# Fitting a helical binder to a YCII-related domain

How do you cover a patch of beta sheet where aromatic and aliphatic side chains lie beside charges and backbone polar groups? The greasy parts ask to be buried, while any polar group buried with them needs a partner. That is the problem posed by our target, a YCII-related domain-containing protein from Desulfobacula.

The target sequence: MAKVAVFHYTEKARIPELTPEQAAGFKASMEKNLAENPDVKLEGIFVNSDGIGFGIIDAPDAEAARKVVEGSGAAYDLITEVQELKL

Our starting 92-residue minibinder: SSSSLSLSDKDIEIIGDFFELAVKNFSGIENEEYLKEAAKFARDFAKELKKKKPDVTLDQVLIYLISFALQQSSGGKITKEKFDKLLKAASS

Structure prediction before any mutation:
Amino acid sequence: MAKVAVFHYTEKARIPELTPEQAAGFKASMEKNLAENPDVKLEGIFVNSDGIGFGIIDAPDAEAARKVVEGSGAAYDLITEVQELKL
Amino acid sequence: SSSSLSLSDKDIEIIGDFFELAVKNFSGIENEEYLKEAAKFARDFAKELKKKKPDVTLDQVLIYLISFALQQSSGGKITKEKFDKLLKAASS
């Protein structure tokens, strides 16, 4: 299992302000994709008021996380495995 | 920024906002002054790293900073000592 980060910072990949209907649709799609991929767990999605943000996912690898994210229709700038940096 | 892969002033602003968000959510910190200091830490880090590695990309900086924020979620303050260590590690 790995920790995977999904980055959103370009205008094309920023997380938009959604209507309640759009948010419900996205939530339903994400819940379905996670149920179909039980090895992938969404830890959280964190977004500021400008739509800059990131998601944190537990998955076997970055490709497993990518499948779920792309299946939800979400745009992103980068998906990569990350680790705690020891200094 | 695009053809040279060099960090722009806009990229540096994004880096600050990104790290502020990471610190807030990984560490559970809501103190506005602390979060502003975190954003400045990230922007200063990006500026110093750019001087040492002119070709550093936005993605590379964000990866260093999110990995660092994950480490900070276990406790401790963002200090000048940690800044220097992070910059040294990223520059090597």
């Amino acid at each position: 299992m790995a920790k995977v980060a999904v980055f959103h910072y370009t205008e094309k990949a920023r997380i938009p302000e959604l209507t309640p209907e759009q948010a419900a649709g996205f939530k339903a799609s994400m819940e379905k994709n996670l149920a179909e991929n039980p090895d992938v767990k969404l830890e959280g999605i964190f977004v500021n008021s400008d739509g800059i943000g990131f998601g944190i996912i537990d998955a076997p690898d970055a490709e497993a996380a990518r499948k779920v994210v792309e299946g939800s229709g979400a745009a992103y700038d980068l998906i990569t495995e990350v680790q705690e940096l020891k200094l | 920024s695009s053809s040279s892969l060099s960090l722009s002033d806009k990229d540096i602003e994004i880096i600050g906002d990104f790290f502020e968000l990471a610190v807030k959510n990984f560490s559970g910190i809501e103190n506005e002054e602390y979060l502003k200091e975190a954003a400045k830490f990230a922007r200063d880090f990006a500026k110093e790293l750019k001087k040492k590695k002119p070709d550093v990309t936005l993605d590379q900086v964000l990866i260093y900073l999110i990995s660092f924020a994950l480490q900070q979620s276990s406790g401790g303050k963002i200090t000048k000592e940690k800044f220097d260590k992070l910059l040294k590690a990223a520059s090597s």

Every structure and binding effect here is predicted, not measured. A script chooses the mutations, and each variant is built on and compared with the best so far, which we call the working design.

## The aromatic patch and its polar borders

We begin in the binder's helix 1. Carrying F26L, the binder forms a predicted interaction that roughly matches that of the starting design. Phe26 rests on the target's Phe54 and Ile56; leucine reaches only Phe54, while the binder's Phe18 picks up the target's Ile52. The ring seems dispensable, but with no gain, Phe26 stays.

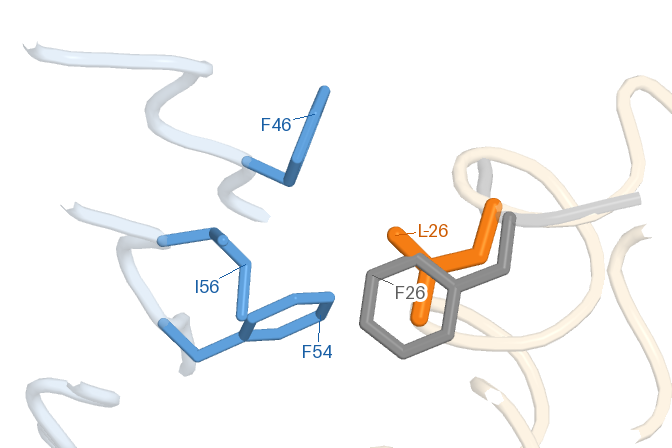
F26L beside the target's Phe46, Phe54 and Ile56, with the old side chain gray, the new one orange and target residues blue. These views use one predicted model apiece and draw its polar contacts as dashes; the text counts only contacts that most of the models share.

In terms of predicted binding, Q71S in helix 3 is an improvement. Glutamine lies against Glu84 and Leu85 in the target's tail, whereas serine hydrogen-bonds to the Leu85 backbone. A smaller residue may let the tail settle more comfortably against the helix. Ser71 joins the working design.

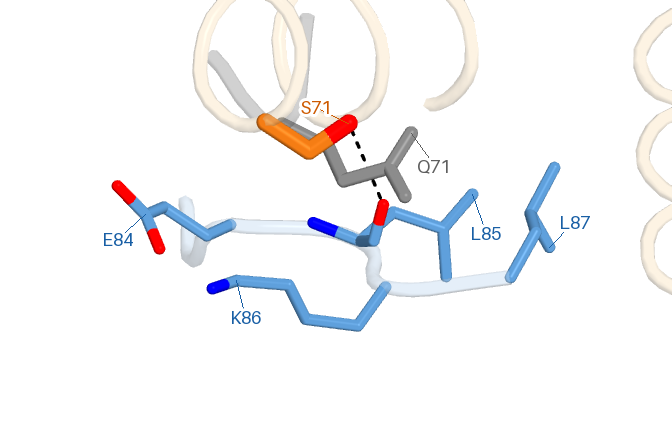
Q71S with the target's Glu84, Leu85, Lys86 and Leu87.

Scoring D17E, in helix 1, suggests essentially unchanged binding. The longer glutamate hydrogen-bonds to the target's Asn48 and touches Ile52, yet like aspartate it sits near the negative Asp50. The likely repulsion remains, and we keep Asp17.

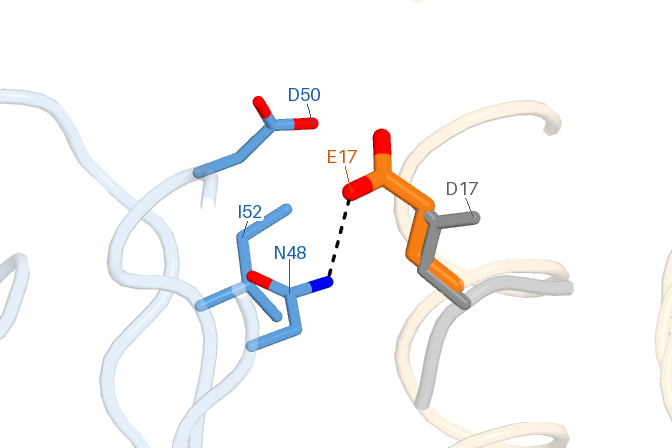
D17E with the target's Asn48, Asp50 and Ile52.

With F26W, the modelled interaction is weaker than that of the working design. Tryptophan meets the same target residues, Phe54 and Ile56, while the binder's Leu86 loses the target's Leu87. Since leucine is tolerated at 26, the indole may simply be too bulky. Phe26 remains.

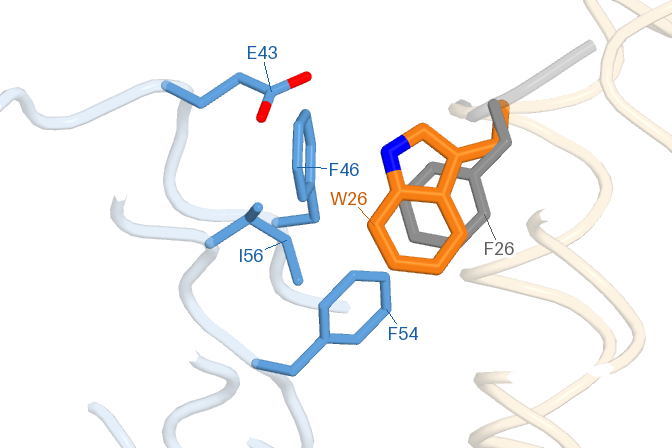
F26W with the target's Glu43, Phe46, Phe54 and Ile56.

## Across the face of the sheet

For predicted binding, L62I is a large step backward. In helix 3, Leu62 spans the target's Phe7 and Tyr9, but isoleucine touches only Phe7. These isomers differ in where they branch, and branching next to the backbone may fit poorly here. We keep leucine.

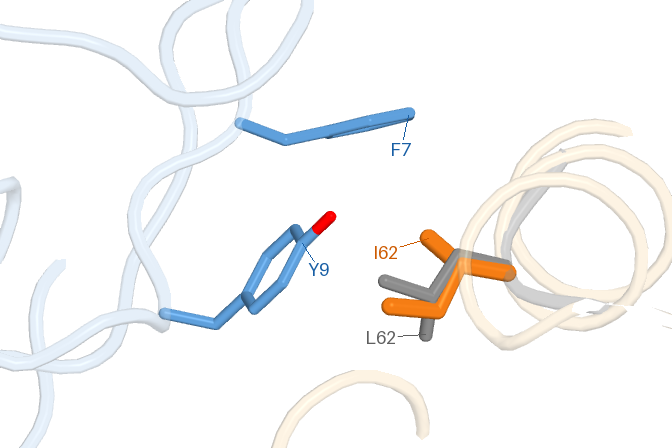
L62I with the target's Phe7 and Tyr9.

Scoring L62M suggests poorer binding, though the drop is smaller. Methionine preserves contact with both rings, but the binder's neighbouring Ile63 loses the target's Phe7. A flexible chain perhaps fills this space less snugly than leucine, which stays.

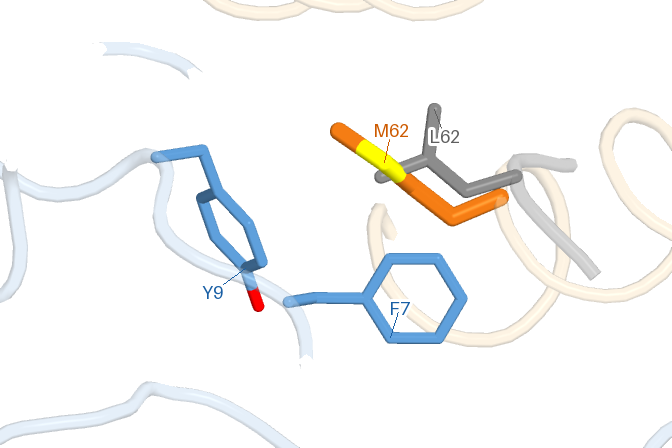
L62M with the target's Phe7 and Tyr9.

Carrying L21A in helix 1, the binder is expected to hold the target more weakly. Leu21 covers the target's Phe46, Val47 and Phe54, while alanine's methyl group reaches only Val47. The likely cost is lost hydrophobic burial against the rings, and Leu21 is retained.

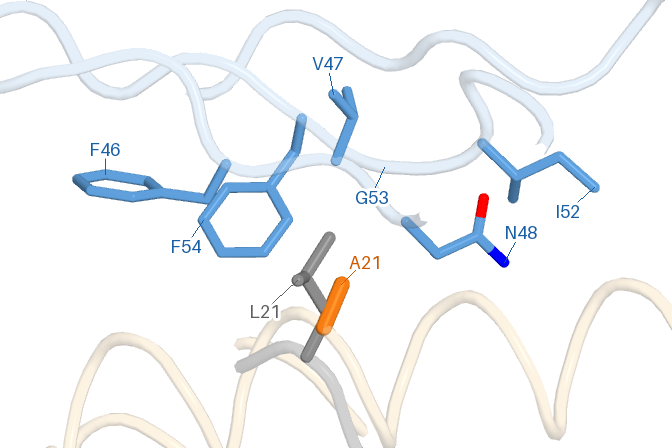
L21A with the target's Phe46, Val47, Asn48, Ile52, Gly53 and Phe54.

In terms of computed binding, N25L, one turn along, is a major setback. Asparagine lies against the target's Phe46; leucine keeps that contact and adds Phe54. More hydrophobic contact sounds attractive, so the contacts do not explain this loss. Asn25 stays.

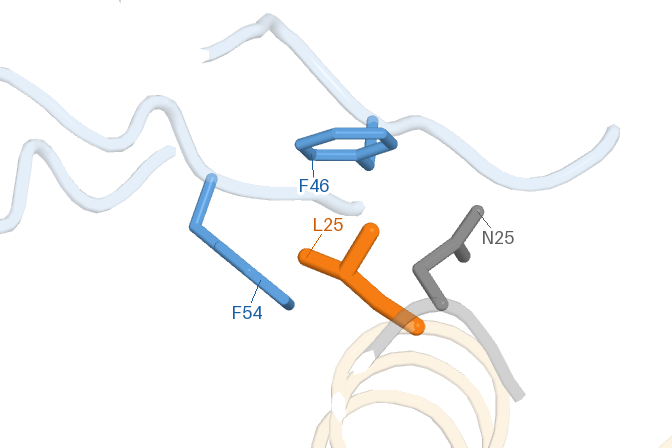
N25L with the target's Phe46 and Phe54.

Scoring L58I, in helix 3, suggests better binding. Both side chains rest on the target's Tyr9. Elsewhere, the binder's Ser67 gains contact with the target's Leu85, and the binder's Leu86 loses Leu87. Isoleucine may sit better against the ring, though the contacts offer no clear reason. Ile58 enters the working design.

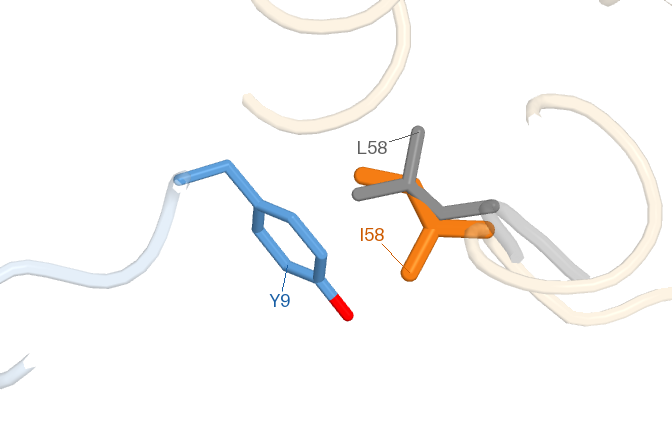
L58I with the target's Tyr9.

With L62V, the predicted interaction is far weaker than that of the working design. Valine still touches the target's Phe7 and Tyr9, but the binder's Ile63 again loses Phe7, and a new salt bridge from the binder's Lys10 to the target's Glu11 does not compensate. Valine and isoleucine both branch at the beta carbon, which suggests that shape is unwelcome at 62. Leucine stays.

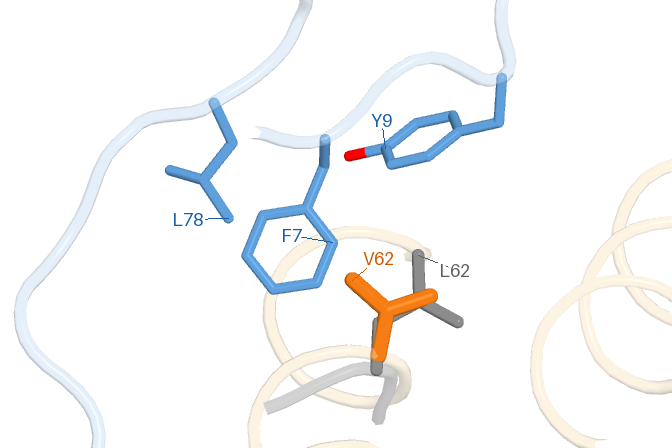
L62V with the target's Phe7, Tyr9 and Leu78.

For modelled binding, I14L in helix 1 is a step backward. Either isomer contacts the target's Tyr9 and Ile52, and small shifts along the target's tail give no clear explanation. Ile14 may simply fit more closely, and we keep it.

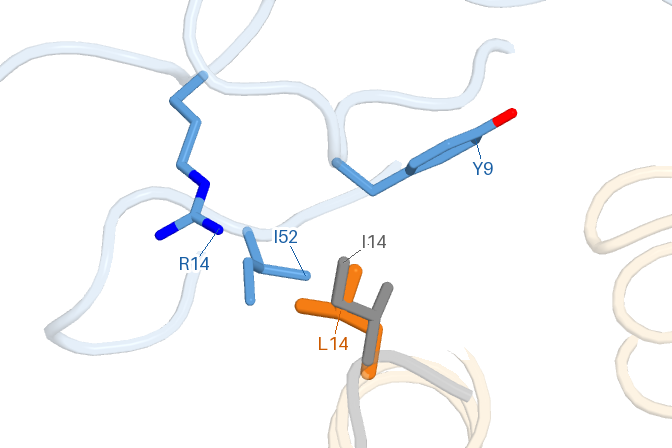
I14L with the target's Tyr9, Arg14 and Ile52.

## The target's tail and the edges of the site

Scoring S71G suggests binding is about the same. Glycine gives up the hydrogen bond to the target's Leu85 backbone and only grazes Glu84, Leu85 and Lys86. So serine's advantage over glutamine probably owes more to small size than to that bond. Ser71 stays.

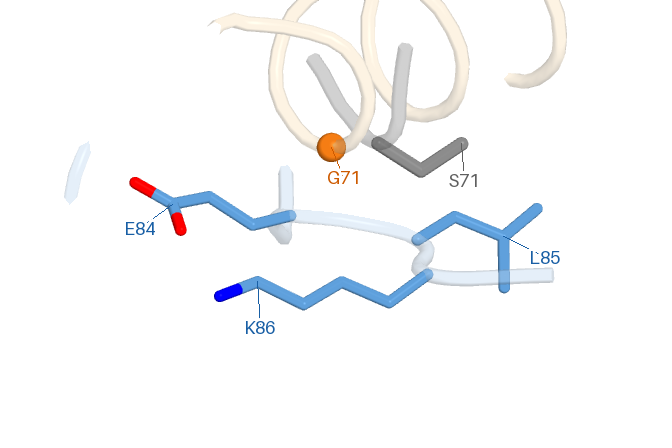
S71G with the target's Glu84, Leu85 and Lys86.

Carrying L21Y, the binder forms a much weaker predicted interaction. Tyrosine keeps the target's Phe46 and Val47, reaches Asn48 and hydrogen-bonds to the Val47 backbone, but loses Phe54. Alanine loses that ring too, so leucine's reach to Phe54 may matter more than an added hydrogen bond. We keep Leu21.

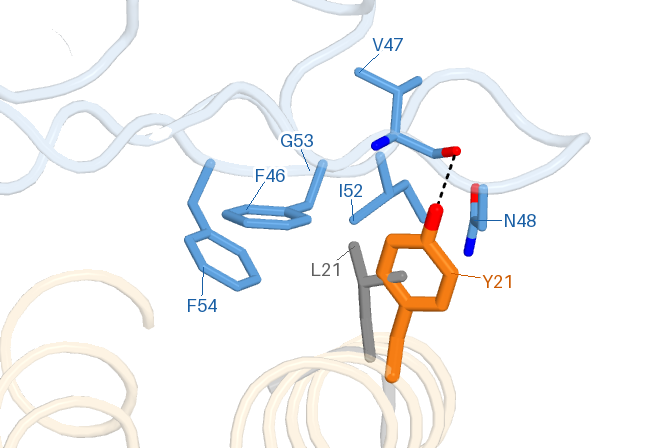
L21Y with the target's Phe46, Val47, Asn48, Ile52, Gly53 and Phe54.

In terms of expected binding, K85R in helix 4 is neither a gain nor a loss. Both residues lie against the target's terminal Leu87, and arginine adds a hydrogen bond to its backbone. At a chain end, water may compete well for such a bond. Lys85 remains.

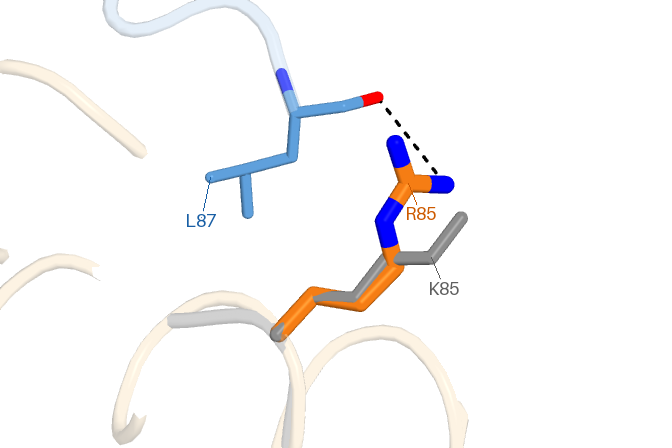
K85R with the target's Leu87.

Scoring I63H and L70M together, both in helix 3, suggests little change in binding. Histidine trades isoleucine's contacts with the target's Phe7, Leu78 and Thr80 for contact with Val82 and a hydrogen bond to the Glu81 backbone. Methionine keeps leucine's partners, Lys3 and Glu84, and adds Val82 and Gln83. The mutations could each be neutral or could cancel out, and neither is adopted.

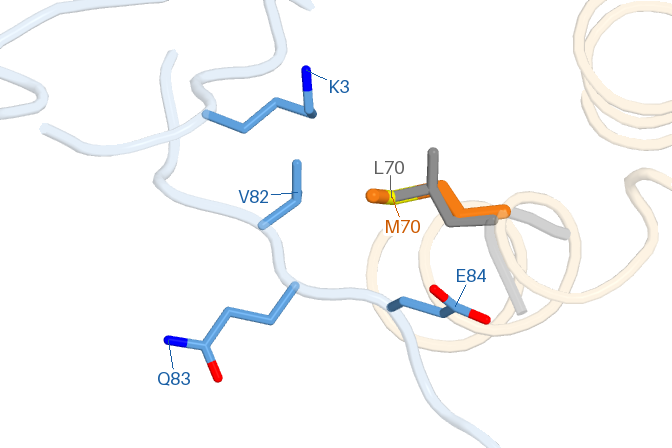
L70M with the target's Lys3, Val82, Gln83 and Glu84.

With I58K and I66L in the same helix, the computed interaction is far weaker than that of the working design. Lysine still touches the target's Tyr9 but brings a charge to a hydrophobic contact. Leucine at 66 retains the target's Phe7 and Phe54 but loses Val82. Either could be responsible, and both isoleucines stay.

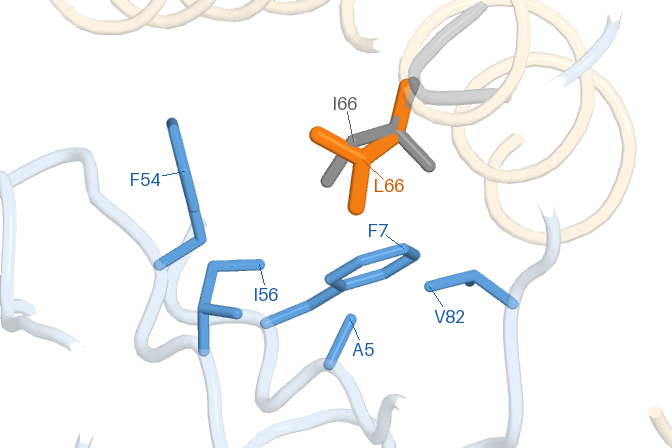
I66L with the target's Ala5, Phe7, Phe54, Ile56 and Val82.

For predicted binding, S67Q with S73R, also in helix 3, is an improvement. Glutamine preserves the hydrogen bonds to the target's Gln83 and Leu85 backbone, and now leans on Val82 and Gln83 instead of Leu85. Ser73 has no lasting target contact, whereas arginine forms a salt bridge with Glu43, despite the nearby positive Lys3. The binder's Lys82 also gains a hydrogen bond to the target's Leu87 backbone. Packing or charge pairing could help, but we cannot separate their effects. Both mutations are carried forward.

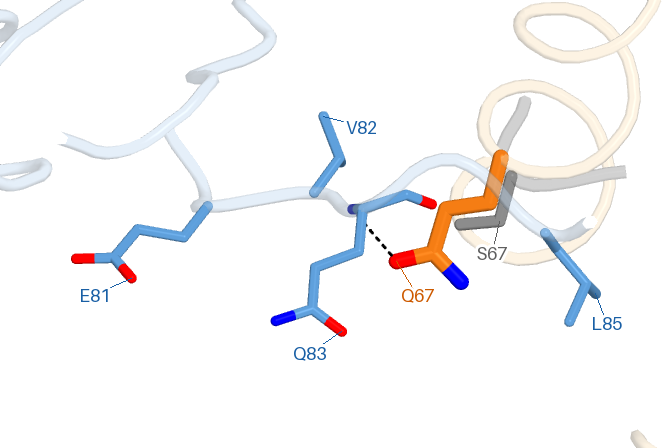
S67Q with the target's Glu81, Val82, Gln83 and Leu85.

## The interface as a whole

The best design overall combines L58I, S67Q, Q71S and S73R. It is predicted to bind far better than the start, with a confidently modelled interface.

Its sequence: SSSSLSLSDKDIEIIGDFFELAVKNFSGIENEEYLKEAAKFARDFAKELKKKKPDVTIDQVLIYLIQFALSQRSGGKITKEKFDKLLKAASS

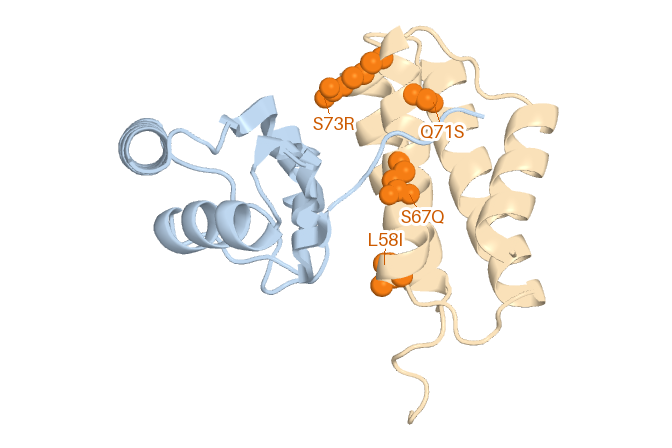
The final complex, with the target pale blue, the binder pale orange and the side chains that differ from the start as orange spheres.

So what does this target want? The predictions favor closely fitted hydrophobic side chains over its aromatic patch. On the binder, that means Leu62 across the target's Phe7 and Tyr9, Ile14 and Ile58 against Tyr9, and Leu21 across Phe46 and Phe54. The binder's Phe18 and Ile66 cover Phe7 and Phe54, though neither is tested alone, and position 26 accepts phenylalanine or leucine.

Around that core, the predictions favor asparagine over leucine at binder position 25, a small residue at 71, and Gln67 with Arg73 as a pair, engaging the target's tail and Glu43. They argue against beta-branched residues or methionine at 62, alanine or tyrosine at 21, tryptophan at 26, leucine at 14, and Lys58 combined with Leu66. Extra hydrogen bonds from 17 or 85 bring no predicted gain, while merely exchanging leucine and isoleucine in the core can shift predicted binding either way.